Interviewer: The target is an HMA domain-containing protein from Candidatus Schekmanbacteria.

Target sequence: METTLSVDGMSCMHCVNKVTKIISGFKSAKEVKVDLDKKEAKFNFDESAVDLNNIIGAIKKAGFEASKK

Starting antibody Fv: VH: QVQLVQSGAEVKKPGSSVKVSCKASGGSFSDYGISWVRQAPGQGLEWMGRIFPKYGTANYAQKFQGRVTITADKSTSTAYMELSSLRSEDTAVYYCAREGYVSTSRGYHFFLDVWGQGTAVTVSS VL: DIQMTQSPSSLSASVGDRVTITCRASQSIDSDLSWYQQKPGKAPKLLIYAASSLQSGVPSRFSGSGSGTDFTLTITSLQPEDFATYYCQQDYSDLFTFGQGTKVEIK

This is the structural model for those sequences.
């Protein structure tokens, strides 16, 4: 399943890297693309293997705002 | 063939400030972070902070928080590092360096791939 | 802050020797490590990034290995121009830190 999250609070490439690493740490998350200017993260994941809210929660724990688009 | 050229050597008194410039040529300026790294005589390298000129975002090492200000002027492709309340321990060579990066399937790797020639700052009464 | 500890602090070796320098991180940093060479009076030069990737223009006698907390820079046949101080640097955190350096002297 492809999804796009809105991600606020990213202010440089190191923030982009941090969000990318968080999402990529979930095994079923693939093709992760984080765009600083659009404030978005796009990726594919297996809904049967991971709850999207767990991914959103991990991003929030890192200090960003995240939600479904 | 990106080059970073820094301003000349400075002699300063304790309690004053110094502002070092770092001008980029031969490539894009705003697409890369610019780090500042210092080296006291006979000592190792010490990372001070960075700026991302495109976004105006700066990050500072905890040791320098409150004393260092890093800025950029995109119109002149120049980054600046200002260190205030100078002490004799601030005597060092100050380098600017470009933060290069590569993307991978799992994120990014960052590194300092282009360095300025260094600026000697001497703090003495 | 992530602390980087290099060993040895200095070493002496002959031309042609195999030289190994180690770097240890205070926490796991995956493969987010670079190595730099600095000669007296000169700016540092990037040798290795991402623990093991050789920067363009760097001789193949230099290699890097490791992941997690323990990393190694190896020079397989030391040359006179390799007399320098070597630094590791982590990019795992957005607050970069360097090791304290390893000085390589040629006998």

Designer: All structures and outcomes here are computed rather than measured, so they may be mistaken.

Interviewer: Numbering runs sequentially along each chain, with H: for heavy, L: for light and no prefix for the target. The first candidate combines H:T57I and H:S105P. H:Thr57 in CDR-H2 hydrogen-bonds to the Ser11 backbone, and H:Ser105 in CDR-H3 grazes Ser24. Is it a better binder?

Designer: No, it's predicted to be poorer, so the parent sequence stays. Isoleucine rests against Ser11, and the proline backbone hydrogen-bonds to Ser24. Losing the threonine hydroxyl may be the cost, though this pair can't establish that.

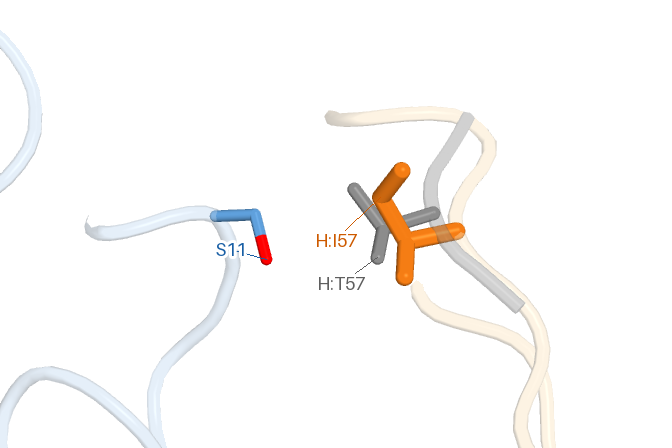
H:T57I beside Ser11, with the old side chain gray, the new one orange and target residues blue. The close-ups each come from a single predicted structure, whose polar contacts are dashed; only those that persist from model to model count as bonds in the text.

Interviewer: In CDR-H2, H:Phe52 lies against Cys12, Met13 and His14, and H:Lys54 forms a salt bridge with Asp37. What do H:F52L and H:K54D do to complex formation?

Designer: It's predicted to be strongly disfavoured, and both are dropped. The candidate has no reliable pose. Plausibly, leucine covers less surface than the ring, while aspartate brings a negative charge up to Asp37.

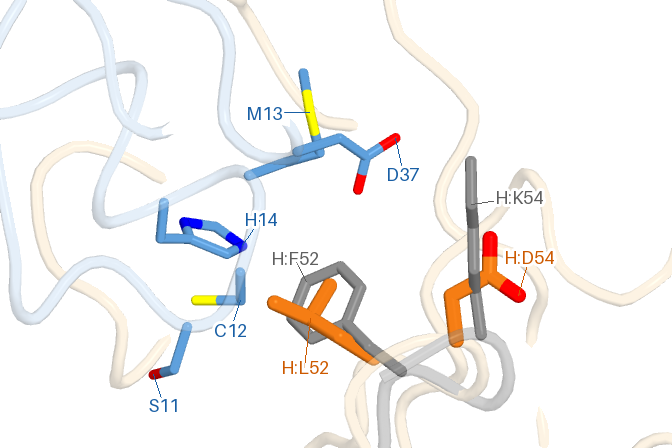
H:F52L and H:K54D laid onto the parent's pose, with Ser11, Cys12, Met13, His14 and Asp37.

Interviewer: H:Arg50 in CDR-H2 and H:Glu99 in CDR-H3 both hydrogen-bond to His14, and the arginine also leans on it. How do H:R50S and H:E99D alter recognition?

Designer: Predicted recognition worsens sharply, so we keep the parent. Again the model can't place the antibody with confidence. Both replacements are shorter, and I suspect they fall short of the histidine.

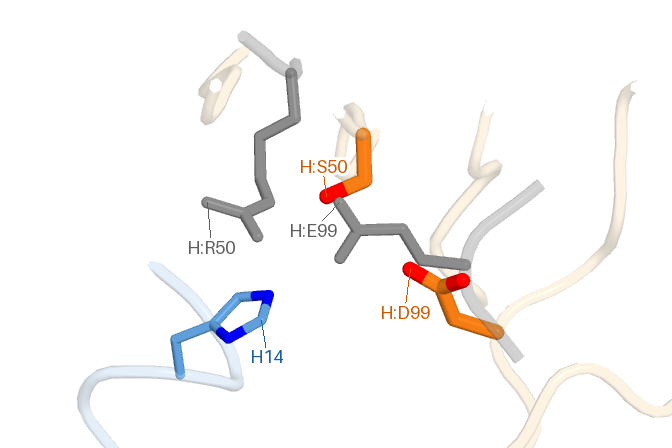
H:R50S and H:E99D near His14.

Interviewer: H:Tyr55 in CDR-H2 contacts Leu36 and hydrogen-bonds to Asp37, while L:Tyr92 in CDR-L3 brushes Lys21. Do H:Y55S and L:Y92E make a better binder?

Designer: No, a poorer one is predicted, and neither is kept. The pose is too uncertain to read. H:Tyr55 offers a ring to a hydrophobic residue and a hydroxyl to an acid, and serine probably can't span both, but the light-chain mutation may contribute.

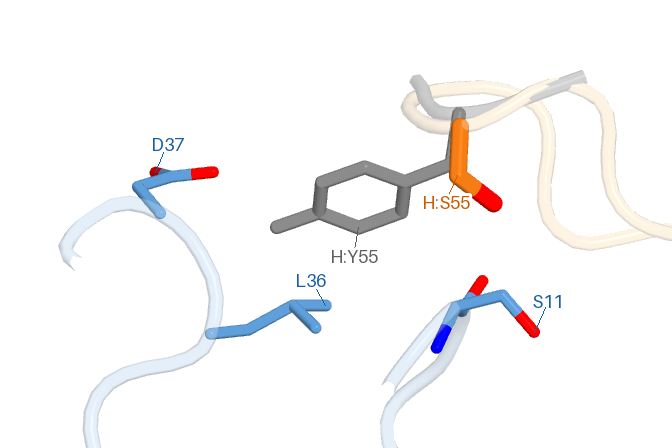
H:Y55S laid onto the parent's pose, with Ser11, Leu36 and Asp37.

Interviewer: L:Asp32 in CDR-L1 makes a salt bridge with Lys21 on the target's helix. What does L:D32R do to complex formation?

Designer: It's predicted to be favoured, and this becomes the parent sequence. The salt bridge disappears and arginine only skims Asn17, so the contacts don't explain the gain.

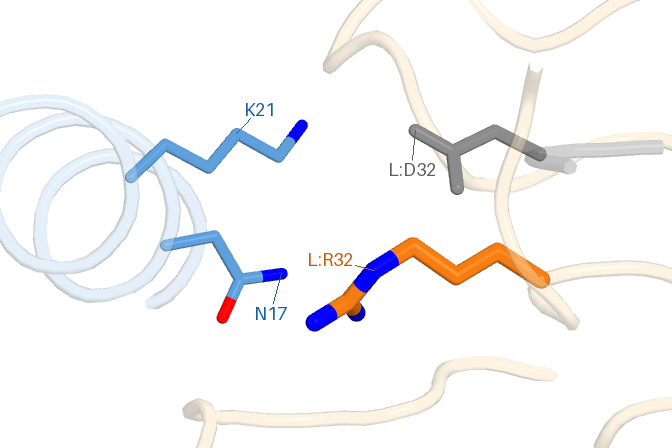
L:D32R with Asn17 and Lys21.

Interviewer: In this parent, H:Ser105 lightly touches Val32. How does H:S105P alone alter recognition?

Designer: Predicted recognition is essentially unchanged, so serine stays. Proline makes the same faint contact. Its tolerance here suggests that isoleucine was the problem in the first candidate, although the parent differs.

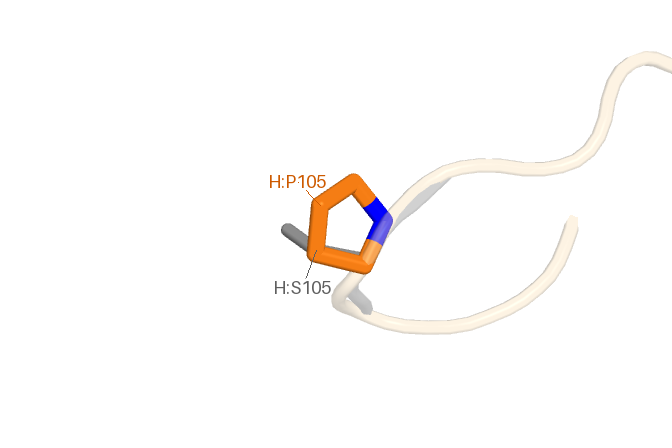
H:S105P, with no target residue close enough to be drawn.

Interviewer: L:Asp94 in CDR-L3 sits against His14 and now forms a salt bridge with Lys18. Is the L:D94Q version a better binder?

Designer: No, it's expected to be poorer, and we retain aspartate. Glutamine still meets His14, but a neutral amide can't form the salt bridge, so the charge is probably what matters.

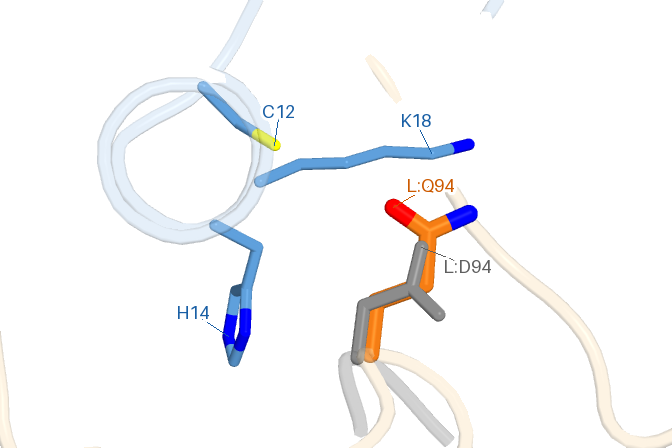
L:D94Q with Cys12, His14 and Lys18.

Interviewer: H:Arg106 in CDR-H3 has glancing contacts with Asn17, Thr20 and Ser24. How does H:R106G affect complex formation?

Designer: It's predicted to be about unaffected, and the parent stands. Glycine still grazes Asn17 and Thr20. The long side chain apparently adds little here.

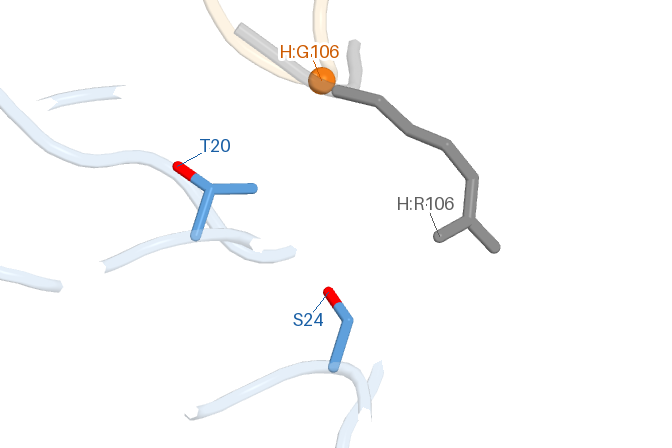
H:R106G with Thr20 and Ser24.

Interviewer: H:Gly33 in CDR-H1 has no steady contact. H:Tyr108 in CDR-H3 rests on Met13 and Val16, and its backbone hydrogen-bonds to Asn17. How do H:G33E and H:Y108V alter recognition?

Designer: Predicted recognition is much the same, so neither is adopted. Glutamate hydrogen-bonds to His14, and valine keeps the tyrosine's contacts while also nestling against Asn17. However, the pose shifts and H:Phe52 loses His14, so gains and losses may cancel.

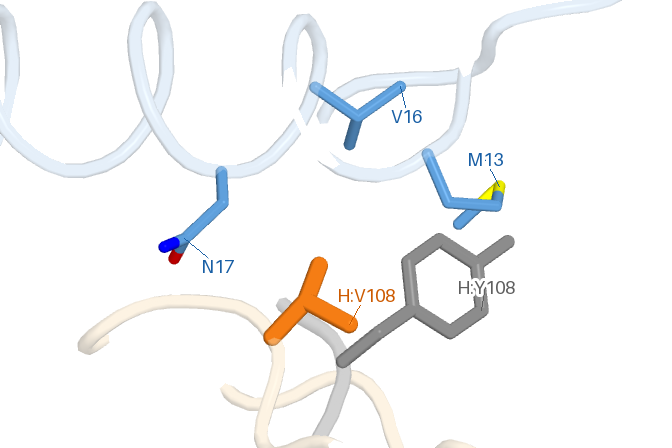
H:Y108V with Met13, Val16 and Asn17.

Interviewer: Now pair H:S105P with H:Y108V, replacing the serine that grazes Val32 and the tyrosine against Met13, Val16 and Asn17. Is that a better binder?

Designer: Yes, it's predicted to be better, and both enter the parent sequence. Proline packs against Glu31. Valine contacts all three helix residues and keeps the backbone bond. H:Thr57 gains a hydrogen bond to Ser11, L:Arg32 gains one to Asn17, and H:Phe110 meets Asn17, while L:Tyr92 leaves Lys21. A stiffer loop with a compact side chain may seat better, but valine has no solo test, so I credit the pair.

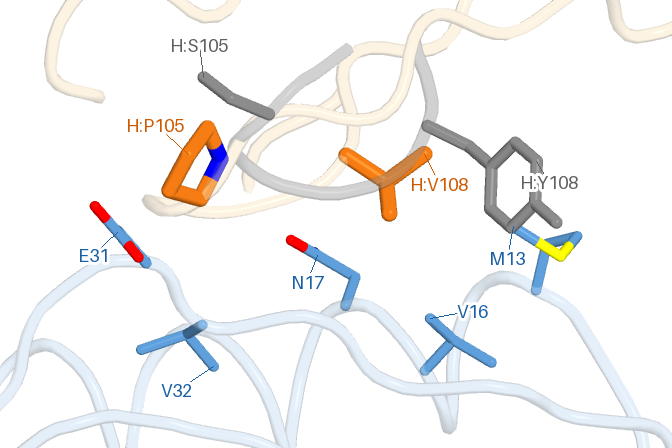
H:Y108V and H:S105P with Met13, Val16, Asn17, Glu31 and Val32.

Interviewer: L:Arg32 now hydrogen-bonds to Asn17 and lies near the positive Lys21. What does the reversion L:R32D do to complex formation?

Designer: It's predicted to be favoured, so aspartate returns to the parent sequence. A salt bridge with Lys21 replaces the pairing of like charges. That makes chemical sense, yet the opposite swap helped earlier. The preference may depend on the altered CDR-H3, or reflect uncertainty in the predictions.

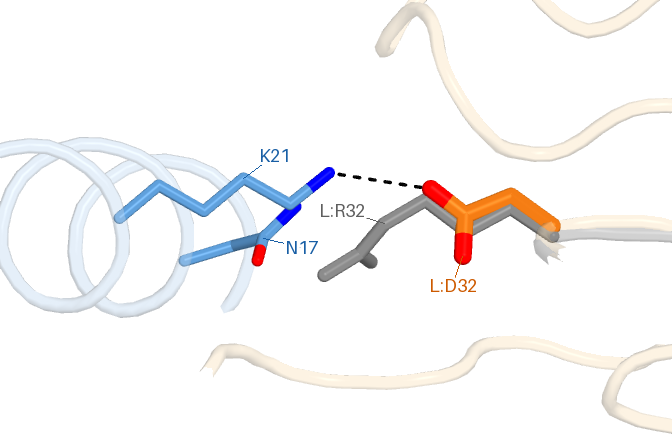
L:R32D with Asn17 and Lys21.

Interviewer: Consider H:Y101T, H:T104S, H:V108T and L:F96Y. In CDR-H3, H:Tyr101 contacts Met13, H:Thr104 brushes Thr20 and Val32, and H:Val108 covers Met13, Val16 and Asn17. L:Phe96 in CDR-L3 lies against His14. How does recognition change?

Designer: It worsens greatly in the prediction, and all four are discarded. H:Thr101 and H:Ser104 make no steady contact, and H:Thr108 holds only Asn17. L:Tyr96 adds a hydrogen bond to His14, but H:Glu99 loses its own. H:Pro105 gains a backbone bond to Ser24, while H:Tyr55 and H:Thr57 each lose a contact with Ser11. Stripping hydrophobic cover from Met13 and Val16 is one likely cause.

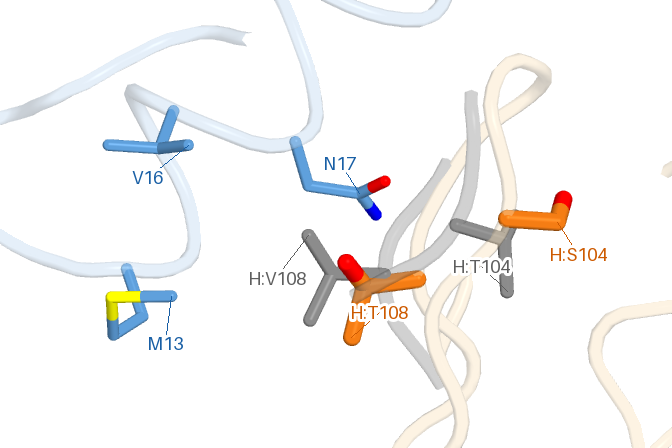
H:V108T and H:T104S with Met13, Val16 and Asn17.

Interviewer: H:Arg50 still holds His14, and H:Tyr55 touches Ser11 and Leu36 while bonding to Asp37. Do H:R50T and H:Y55N give a better binder?

Designer: No, the prediction is a poorer binder, so the parent remains. Threonine loses His14. Asparagine contacts Ser11 and bonds to its backbone, but gives up Leu36 and Asp37. H:Thr57 loses its hydrogen bonds to Ser11, although L:Asp94 regains the Lys18 salt bridge. As with the earlier serines, short side chains seem to lack the reach.

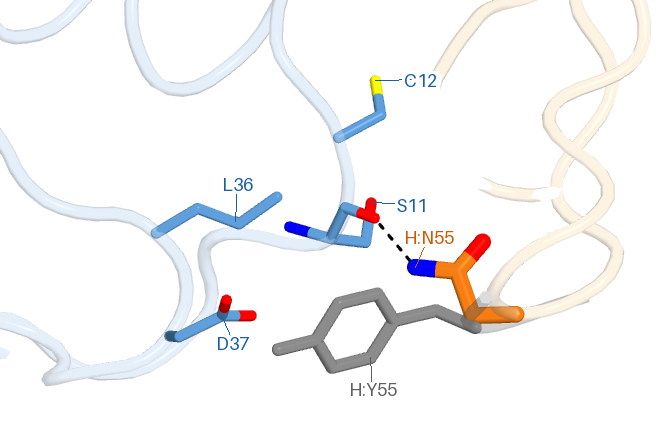
H:Y55N with Ser11, Cys12, Leu36 and Asp37.

Interviewer: Next come H:D31N, H:F52Y, H:S103T and L:S53T. H:Phe52 now rests on Cys12 and Leu36, and H:Ser103 in CDR-H3 skims Met13. H:Asp31 in CDR-H1 and L:Ser53 in CDR-L2 have no steady contacts. What happens to complex formation?

Designer: It's predicted to be favoured, and all four join the parent sequence. Each new residue's contacts match its predecessor's, while L:Asp94 picks up the Lys18 salt bridge. That may help, but the contacts don't reveal which mutation is responsible.

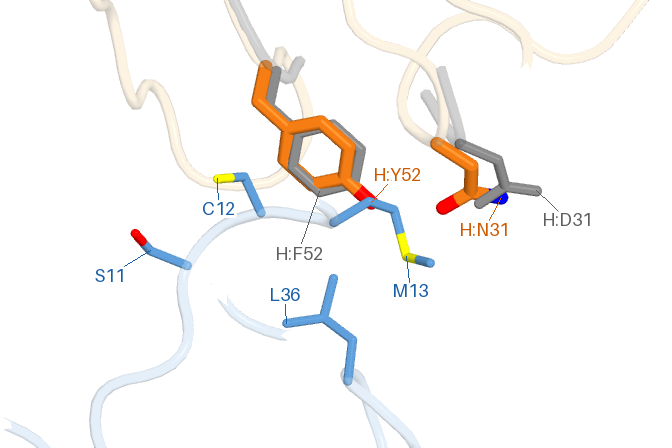
H:F52Y and H:D31N with Ser11, Cys12, Met13 and Leu36.

Interviewer: H:Tyr52 lies against Cys12 and Leu36, and H:Arg106 grazes Thr20, Lys21 and Ser24. How do H:Y52F and H:R106A alter recognition?

Designer: Predicted recognition worsens, so neither is kept. Phenylalanine retains both contacts and adds Ser11, and alanine grazes the same residues as arginine, leaving no obvious explanation. Since glycine was tolerated at H:106, I tentatively suspect the lost tyrosine hydroxyl.

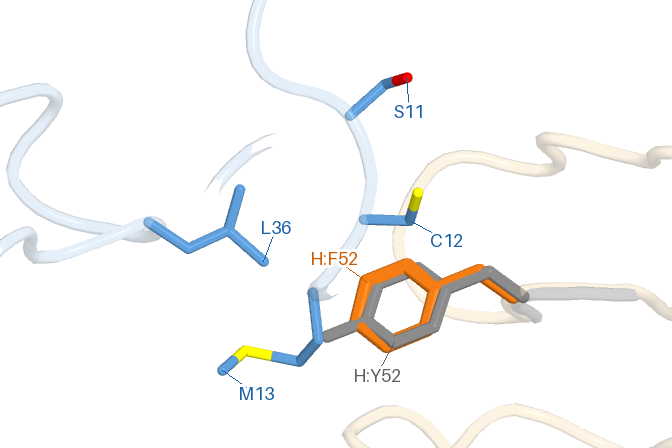
H:Y52F with Ser11, Cys12, Met13 and Leu36.

Interviewer: H:Thr57 sits against Ser11 and hydrogen-bonds to its backbone and side chain. Is the H:T57S version a better binder?

Designer: No, they're predicted to be on par, and threonine stays. Serine keeps only the backbone bond. Together with the isoleucine result, that suggests the hydroxyl matters more than the methyl group.

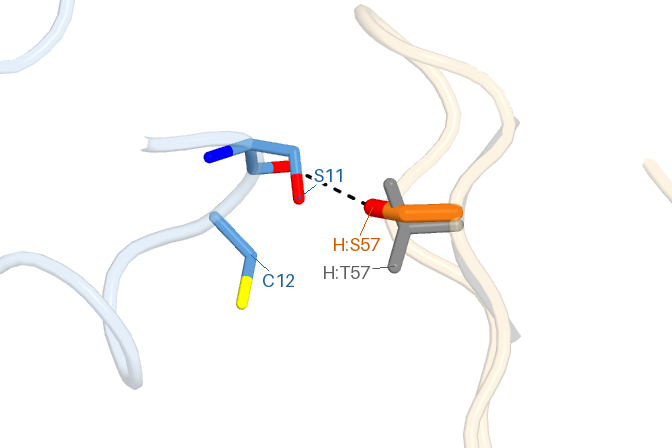
H:T57S with Ser11 and Cys12.

Interviewer: Take H:Y52N, H:K54R, H:T57S and H:P105H together. H:Tyr52 contacts Cys12 and Leu36, H:Lys54 pairs with Asp37, H:Thr57 holds Ser11, and H:Pro105 meets Glu31. What happens to complex formation?

Designer: It's predicted to be heavily disfavoured, and the parent stands. Asparagine keeps Cys12 and bonds to the Ser11 backbone but loses Leu36, while serine now scarcely reaches Ser11. Arginine preserves the salt bridge, yet H:Tyr55 loses its bond to Asp37. Histidine keeps Glu31 and bonds to the Val32 backbone. Removing the ring at H:52 may unsettle CDR-H2, though it isn't isolated.

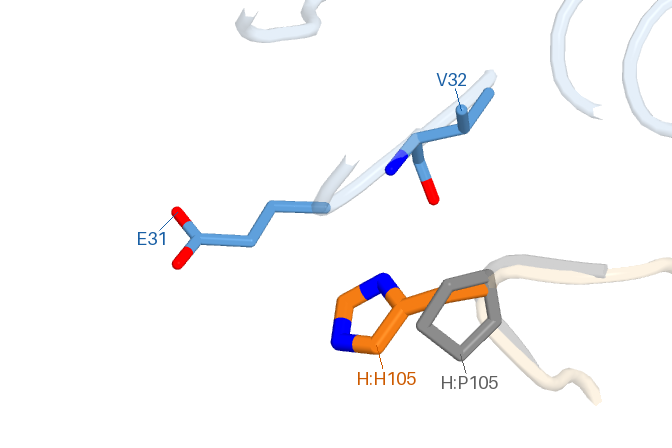
H:P105H with Glu31 and Val32.

Interviewer: Which design is best overall?

Designer: The current parent, carrying H:D31N, H:F52Y, H:S103T, H:S105P, H:Y108V and L:S53T. It's predicted to bind far better than the start, with a confidently modelled interface.

Final sequence: VH: QVQLVQSGAEVKKPGSSVKVSCKASGGSFSNYGISWVRQAPGQGLEWMGRIYPKYGTANYAQKFQGRVTITADKSTSTAYMELSSLRSEDTAVYYCAREGYVTTPRGVHFFLDVWGQGTAVTVSS VL: DIQMTQSPSSLSASVGDRVTITCRASQSIDSDLSWYQQKPGKAPKLLIYAASTLQSGVPSRFSGSGSGTDFTLTITSLQPEDFATYYCQQDYSDLFTFGQGTKVEIK

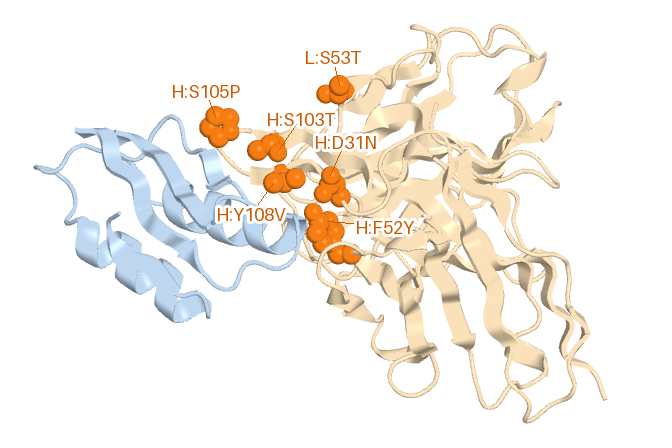
The final complex, with the target pale blue, the binder pale orange and side chains that differ from the start as orange spheres.

Interviewer: What does this target want from a binder?

Designer: On the helix, the predictions favour surrounding His14 with long polar partners, H:Arg50 and H:Glu99, and aromatic rings, H:Phe110 and L:Phe96. They favour hydrophobic cover for Met13 and Val16 from H:Tyr101 and H:Val108, with the valine backbone bonded to Asn17 and proline at H:105. Lys18 suits an acid at L:94, and Lys21 suits one at L:32, at least with this CDR-H3.

At the target's loops, they favour aromatics at H:52 and H:55 against Leu36, a positive charge at H:54 facing Asp37, and a small hydroxyl side chain at H:57 for Ser11. H:106 looks more forgiving.

They argue against shortening the His14 partners, replacing those aromatics with smaller residues, putting an acid opposite Asp37, or trading hydrophobic cover for extra hydrogen bonds. Most of those warnings come from combined mutations, so the blame on any single position remains an inference.